The starting design is an antibody Fv that sits against a helical, glutamate-rich face of its target, a PAS domain-containing protein from Bacillota.

Target: MSDTEYFDFFKGIVDSEEGPIVICNLDYRIVYANPAANTYYSTVSPLEGKLLESLMDEEMMSKVVMSVEWFKEDKKNNKVYALHDSKHNVDMYILAIRKHNEKLIGFYGRREDRNPDRGRQFDLD

Starting design: VH: QVQLQESGPGLVKPSETLSLTCTVSGFSVSDASWHWVRQAPGKGLEWLGVITKEGDTYYNTPFTSRLTISVDTSKNQFSLKLSSVTAADTAVYYCARGARLYIDHWGQGTLVTVSS VL: EIVLTQSPDFQSVTPKEKVTITCRASQSVYNLLHWYQQKPDQSPKLLIKHASELISGIPSRFSGSGSGTDFTLTINSLEAEDAATYYCQQRLKNRMTFGQGTKLEIK

Predicted complex (target, then binder):
């Protein structure tokens, strides 16, 4: 599989996520944001190239910076529980991005919806 | 307890290289970032630079061409070399342990005088 | 470069009174501002990290507040041993800077 085909596959996974995903480098600059993120932050879209602080308040930015410092301390430090949104019952995480599972190159934000899916499971008769 | 002790010559001639060593006790030099900070007589604190746990160095802008910070894990030490010194480099030099975004331990400081 | 400007540069203070020292950053440092005390002829000592987190062993008369660009160190009932120079510090993006210092002397 070529590098372009791998890129298309992984981008497709990120883009299919219903929740916003914002991917940043270690200068806290947004290098990629999935469609859900650009919708969620539509007033400041497009997000790519912007500083993360344009989206986040000072308290959240402090948590992000401290999370990245923690990721730098040990390659096993990869996930921070940053926030619970009680209105929507959503947990927010900050996750490390590493080259070859070692070198920290960036980080991303991801959400977990804690509400059970109340829809019917898909039937394949 | 963590202890930091600066050592080196107290007098350096202009144009020569200032060389200091910080000996770390009670803690592994491999497990933190390490800073050098100086203070000219009667003046404030001036950050010189840091060496990270991963071995990356970051230097304050005026010193990028003259400053080298390095670690010797076998001696549990880290060091400072500042080349081409002038009288303006006369100061107390502190070594310090970094804890993410701040300094949690300081050495005693050592006065270095740059004079002919 | 993020410049930290402290105020005042110098203050003559009376024991038992409340003292306030400010630090202004040239751009937001979020909550990531730290305070140090340096007594005469001594090394600096960390007092407060992350704007308001008091370091273990530091007396409770010390407190910190603020976020973004404006920060305050407060000494609620000054003691004679608090005569020192106080520095704020930040290290956003791997470059560390200190404020110019605030010297407190006892009247």
């Amino acid at each position: 599989m070529s590098d372009t085909e791998y890129f298309d596959f992984f981008k497709g996974i990120v883009d299919s996520e219903e929740g916003p995903i914002v991917i940043c480098n270690l200068d806290y600059r947004i290098v990629y944001a999935n469609p859900a993120a650009n919708t969620y932050y539509s007033t400041v879209s497009p997000l790519e190239g912007k500083l993360l602080e344009s989206l986040m308040d000072e308290e959240m930015m402090s948590k992000v910076v401290m999370s990245v410092e923690w990721f730098k301390e040990d390659k096993k430090n990869n996930k921070v529980y940053a926030l619970h949104d009680s209105k929507h019952n959503v947990d927010m995480y900050i996750l490390a991005i590493r080259k070859h599972n070692e070198k920290l190159i960036g980080f991303y934000g991801r959400r977990e919806d804690r509400n059970p899916d109340r829809g019917r499971q898909f039937d394949l008769d | 307890q963590v202890q930091l002790q600066e050592s080196g010559p107290g007098l350096v001639k202009p144009s020569e290289t200032l060389s200091l060593t910080c000996t770390v006790s009670g803690f592994s030099v491999s497990d933190a970032s390490w800073h050098w900070v100086r203070q000219a007589p009667g003046k404030g604190l001036e950050w010189l630079g840091v060496i990270t746990k991963e071995g990356d160095t970051y230097y304050n802008t005026p010193f990028t061409s003259r400053l080298t910070i390095s670690v010797d894990t076998s001696k549990n030490q880290f060091s400072l070399k500042l080349s081409s010194v002038t009288a303006a480099d006369t100061a107390v030099y502190y070594c310090a342990r970094g804890a993410r975004l701040y300094i949690d331990h300081w050495g005693q400081g050592t006065l270095v005088t740059v004079s002919s | 470069e993020i410049v930290l400007t402290q105020s005042p540069d110098f203050q003559s203070v009376t024991p038992k009174e409340k003292v306030t020292i400010t630090c202004r950053a040239s751009q937001s440092v979020y909550n990531l501002l730290h305070w140090y005390q340096q007594k005469p002829d001594q090394s600096p000592k960390l007092l407060i990290k992350h704007a308001s987190e008091l370091i273990s062993g530091i007396p409770s008369r010390f407190s910190g507040s603020g976020s973004g660009t404006d920060f305050t160190l407060t000494i609620n009932s000054l003691e004679a041993e608090d005569a020192a120079t106080y520095y704020c510090q930040q290290r956003l993006k791997n470059r560390m800077t200190f404020g110019q210092g605030t010297k407190l002397e006892i009247k």

Numbering is sequential along each chain. Binder residues carry VH or VL, and all others belong to the target. VL Y30 and VL L32 cover a patch around M61, S62, V65 and M66, while VH R100 and VH L101 lie further along, near E69. All structures and binding effects here are computed, and only experiments could confirm them.

## VL L92Y

VL L92, in CDR-L3, touches V65. What happens with tyrosine there?

Result: Predicted affinity decreases, and the starting design remains the incumbent. The mutant cannot be placed reliably, so contacts offer no explanation.

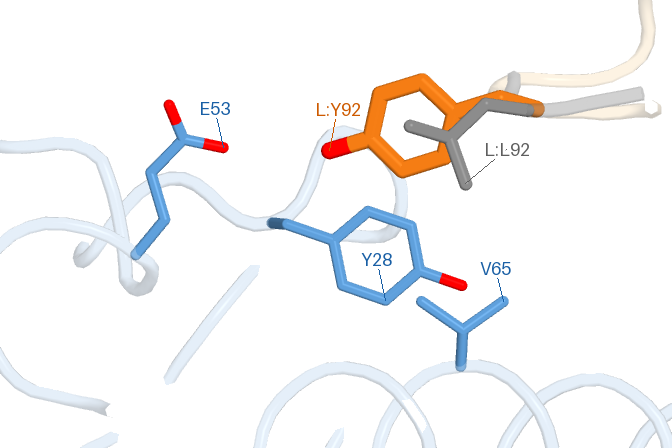
VL L92Y near Y28, E53 and V65, with the old side chain gray, the new one orange and target residues blue. Only one of the repeated predictions is pictured each time, with dashes for its possible hydrogen bonds; only those that persist from model to model count as bonds in the text.

## VH A99T

VH A99, in CDR-H3, has no lasting target contact. Does threonine make a difference?

Result: Predicted affinity is essentially unchanged, so alanine stays. Threonine also makes no steady contact, although neighbouring VH R100 switches its salt bridge from E73 to E69.

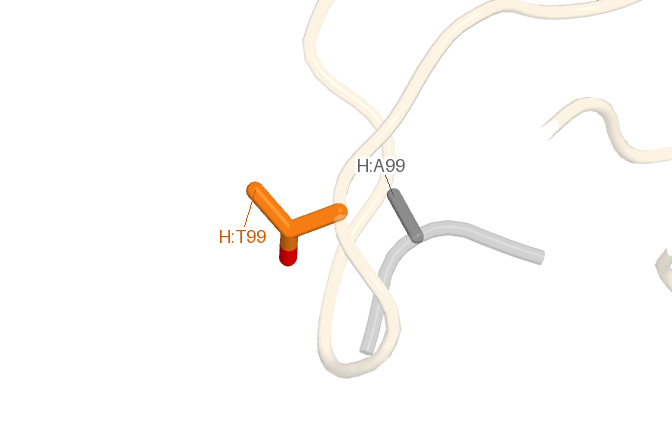
VH A99T, with no target residue close enough to draw.

## VL K93H

VL K93, in CDR-L3, only grazes D27. How does histidine compare?

Result: The mutant is about level in silico and is set aside. Histidine rests against Y28, apparently without net benefit.

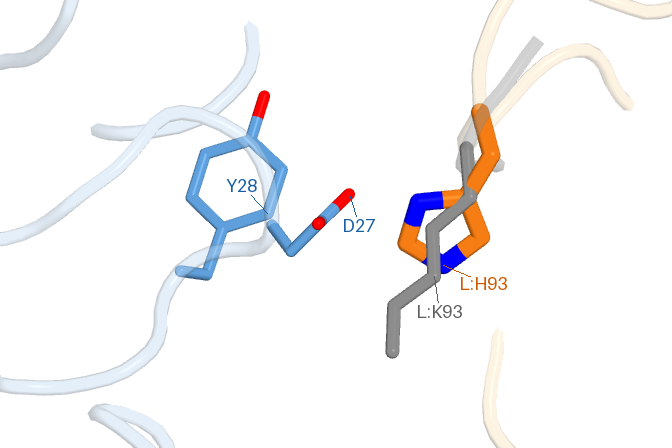
VL K93H beside target D27 and Y28.

## VL N31L

VL N31, in CDR-L1, makes a backbone hydrogen bond to S62. What does leucine do here?

Result: This substitution is expected to enhance affinity greatly, and the mutant becomes the incumbent. Leucine keeps the bond and adds contact with E59, probably using the nonpolar carbons beneath the glutamate's charged tip.

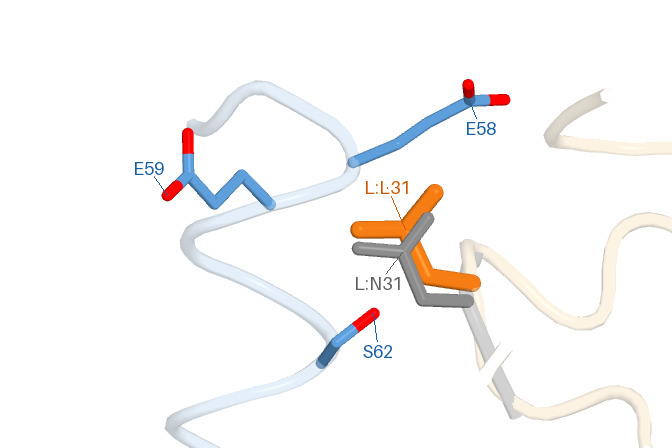
VL N31L beside target E58, E59 and S62.

## VH A99T revisited

VH A99 still lacks a steady partner. Does threonine behave differently with VL L31 present?

Result: Again, predicted affinity hardly moves, and the incumbent stands. Threonine finds no partner, and VH R100 makes the same switch to E69.

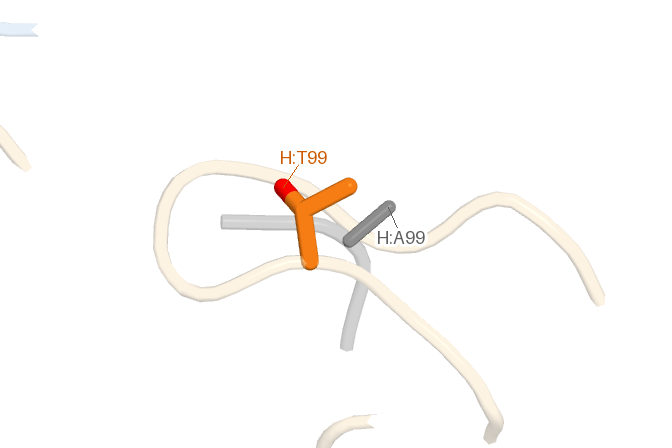
VH A99T, with no target residue within drawing range.

## VL L32H

VL L32, in CDR-L1, lies against S62, V65 and M66. How does histidine fare?

Result: The mutant underperforms badly in silico and is dropped. Its pose is uncertain, but a polar ring plausibly suits this largely nonpolar patch poorly.

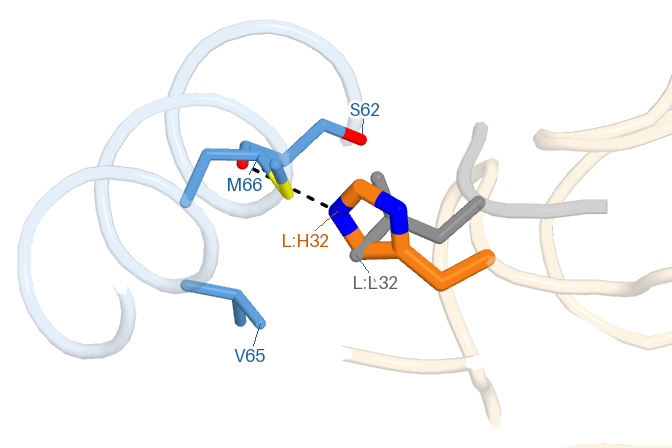
VL L32H beside target S62, V65 and M66.

## VH L101Y

VH L101, in CDR-H3, contacts E69 in the incumbent. What if it becomes tyrosine?

Result: Predicted affinity decreases sharply, so leucine stays. No dependable pose emerges; the ring may be too large for the space against the helix.

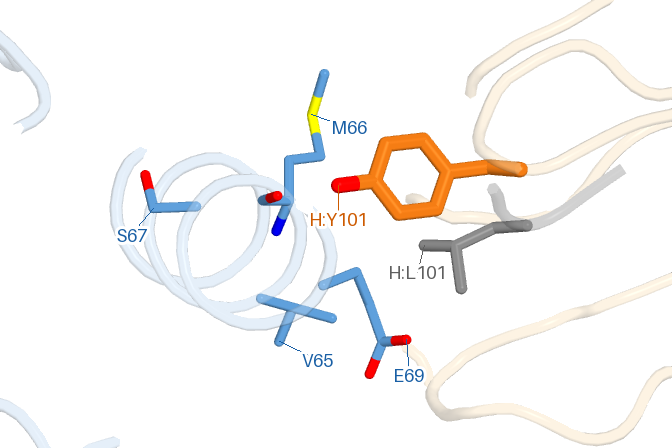
VH L101Y near target V65, M66, S67 and E69.

## VL L92Y revisited

VL L92 still touches V65. What does tyrosine do alongside VL L31?

Result: It is again expected to reduce affinity and is not kept. Tyrosine meets Y28 instead of V65, VL K93 forms a salt bridge with D27, and VH E54 leaves E73. The new contacts apparently fail to repay the losses.

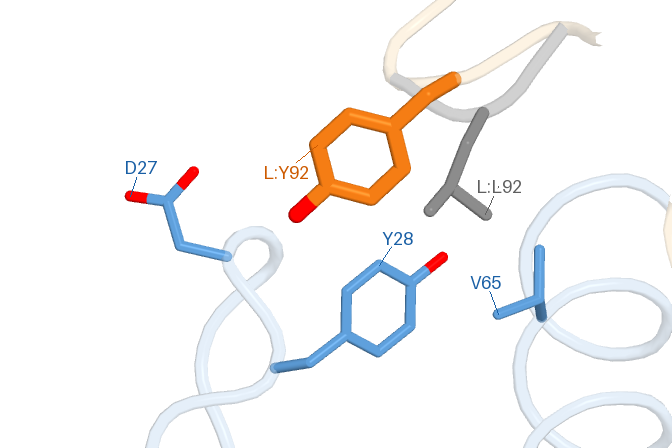
VL L92Y near target D27, Y28 and V65.

## VL Y30F

VL Y30, in CDR-L1, hydrogen-bonds to E53 and lies against E53, E58, M61 and V65. What follows when phenylalanine removes its hydroxyl?

Result: Predicted affinity holds about steady, and tyrosine stays. Phenylalanine loses the bond but preserves the packing, suggesting that the ring does most of the work.

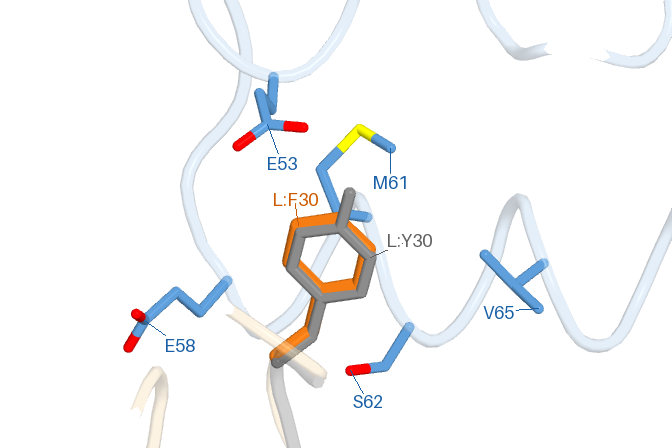
VL Y30F among target E53, E58, M61, S62 and V65.

## VH R100M

VH R100, in CDR-H3, touches E69, W70 and E73, forming a salt bridge with E73. How does uncharged methionine compare?

Result: The mutant outperforms the incumbent in silico and replaces it. Methionine contacts M66, W70 and E73. Nonpolar packing may be worth more here than the salt bridge, whose charges must shed water to pair.

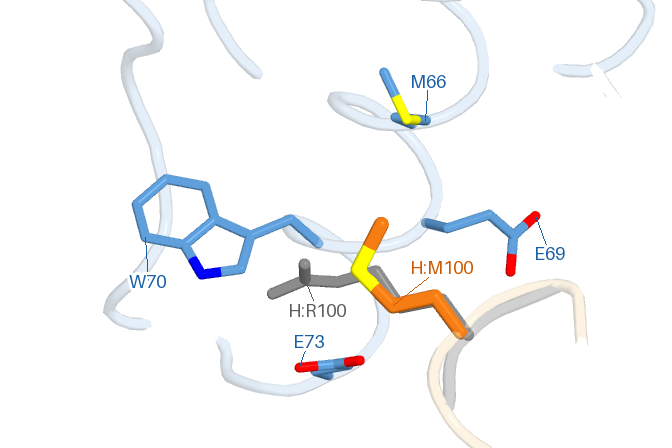
VH R100M beside target M66, E69, W70 and E73.

## VL L31V

VL L31 touches E59 and makes a backbone hydrogen bond to S62. What changes with valine?

Result: Predicted affinity decreases, so leucine is retained. Valine keeps the bond but, like asparagine, misses E59, suggesting that nonpolar reach matters.

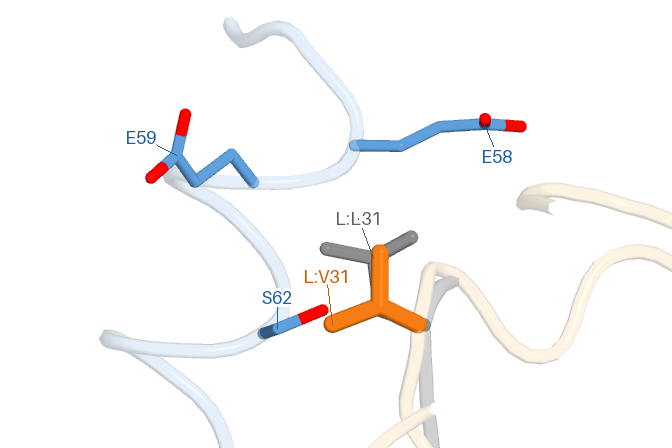
VL L31V beside target E58, E59 and S62.

## VL L32D

VL L32 still covers S62, V65 and M66. What does aspartate bring?

Result: The substitution is expected to reduce affinity greatly and is discarded. Aspartate hydrogen-bonds to S62 but abandons V65 and M66, while VL L31 loses its backbone bond. Lost nonpolar packing and a negative charge on an acidic face are both likely costs.

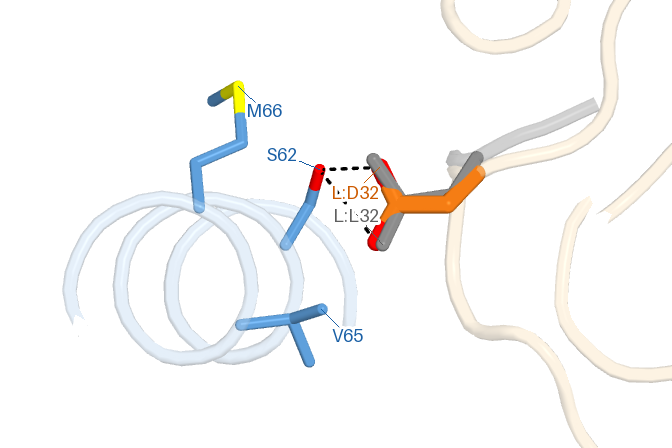
VL L32D beside target S62, V65 and M66.

## VH S33V

VH S33, in CDR-H1, makes no consistent target contact. Does valine matter here?

Result: Predicted affinity increases, making this mutant the incumbent. Valine and VH T52 now touch E73, while VH K53 forms a backbone-to-backbone hydrogen bond with E73 and contacts D74. Valine may help seat neighbouring CDR-H2 against the end of the helix.

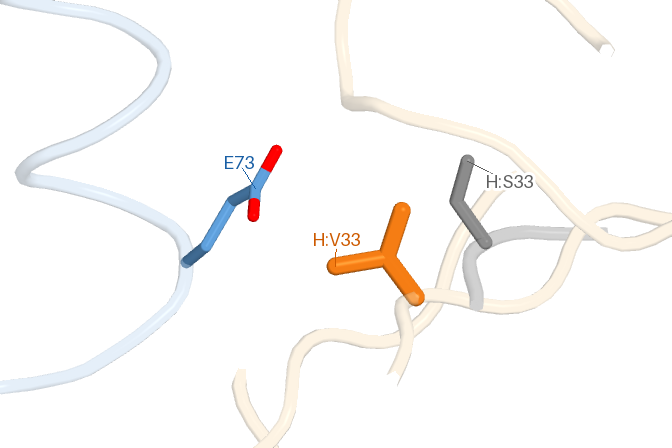
VH S33V beside target E73.

## VH M100Y

VH M100 now lies along E69, K72 and E73, with a backbone hydrogen bond to E73. How does tyrosine do in its place?

Result: In silico, it underperforms by a wide margin, and methionine stays. Tyrosine merely brushes M66, and E73 loses its contacts with VH V33 and VH T52 and its backbone bond with VH K53. The rigid ring probably unseats these loops.

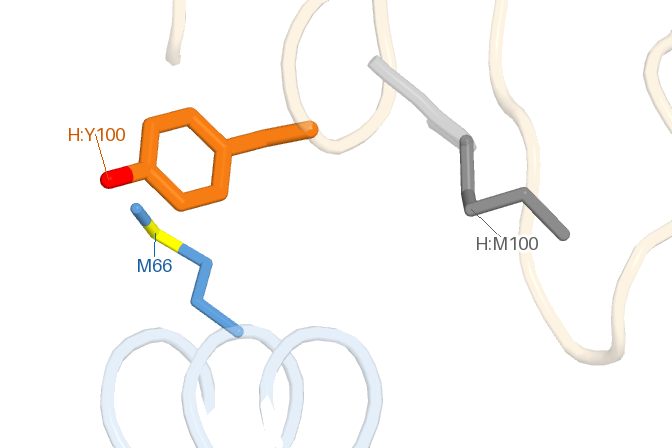
VH M100Y near target M66, with the old binder laid onto the new pose.

## VL R91F

VL R91, in CDR-L3, forms a salt bridge with E69. What happens when this arginine becomes phenylalanine?

Result: Predicted affinity decreases, leaving the incumbent in place. Phenylalanine finds no lasting partner, and the same contacts of VH V33, VH T52 and VH K53 with E73 disappear. The bridge to E69 may help position the whole Fv.

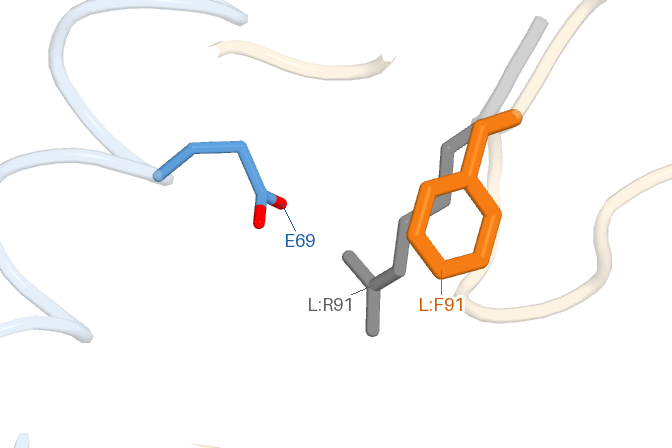
VL R91F near target E69.

## VH L101A

VH L101 now touches V65, M66 and E69. What is the effect of alanine?

Result: The mutant underperforms in silico and is not kept. Alanine makes no steady contact. Together with the tyrosine mutant, this suggests a space that suits a medium-sized side chain.

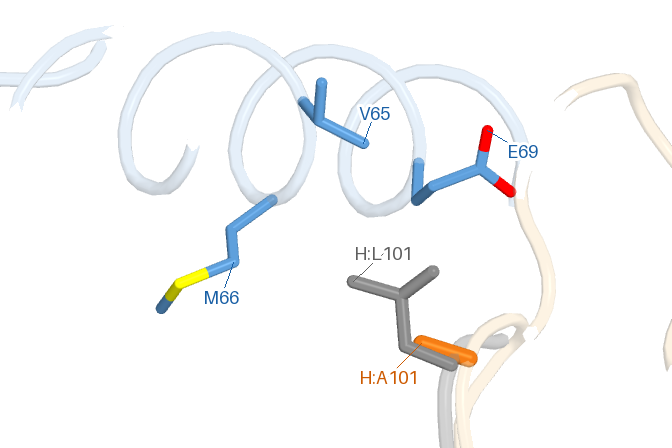
VH L101A near target V65, M66 and E69.

## What the target wants

The best design overall carries VL N31L, VH R100M and VH S33V. It far outperforms the starting design in silico, and its interface is modelled with confidence.

Final design: VH: QVQLQESGPGLVKPSETLSLTCTVSGFSVSDAVWHWVRQAPGKGLEWLGVITKEGDTYYNTPFTSRLTISVDTSKNQFSLKLSSVTAADTAVYYCARGAMLYIDHWGQGTLVTVSS VL: EIVLTQSPDFQSVTPKEKVTITCRASQSVYLLLHWYQQKPDQSPKLLIKHASELISGIPSRFSGSGSGTDFTLTINSLEAEDAATYYCQQRLKNRMTFGQGTKLEIK

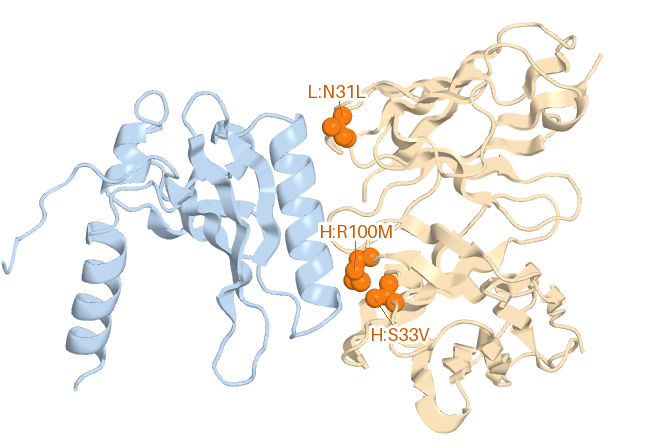
The final complex, with the target pale blue, the binder pale orange and side chains that differ from the start as orange spheres.

Although this face is acidic, the predictions favor nonpolar side chains of suitable size along it. In CDR-L1, they favor leucine at VL 31 to reach E59 and leucine at VL 32 to cover V65 and M66, with either tyrosine or phenylalanine at VL 30. Further along the helix, they favor leucine at VH 101, flexible methionine at VH 100 and valine at VH 33 beside E73. Charge appears useful at VL 91, where arginine pairs with E69.

The same predictions argue against tyrosine at VH 100, VH 101 or VL 92, polar or acidic replacements at VL 32, and shorter side chains at VL 31 or VH 101.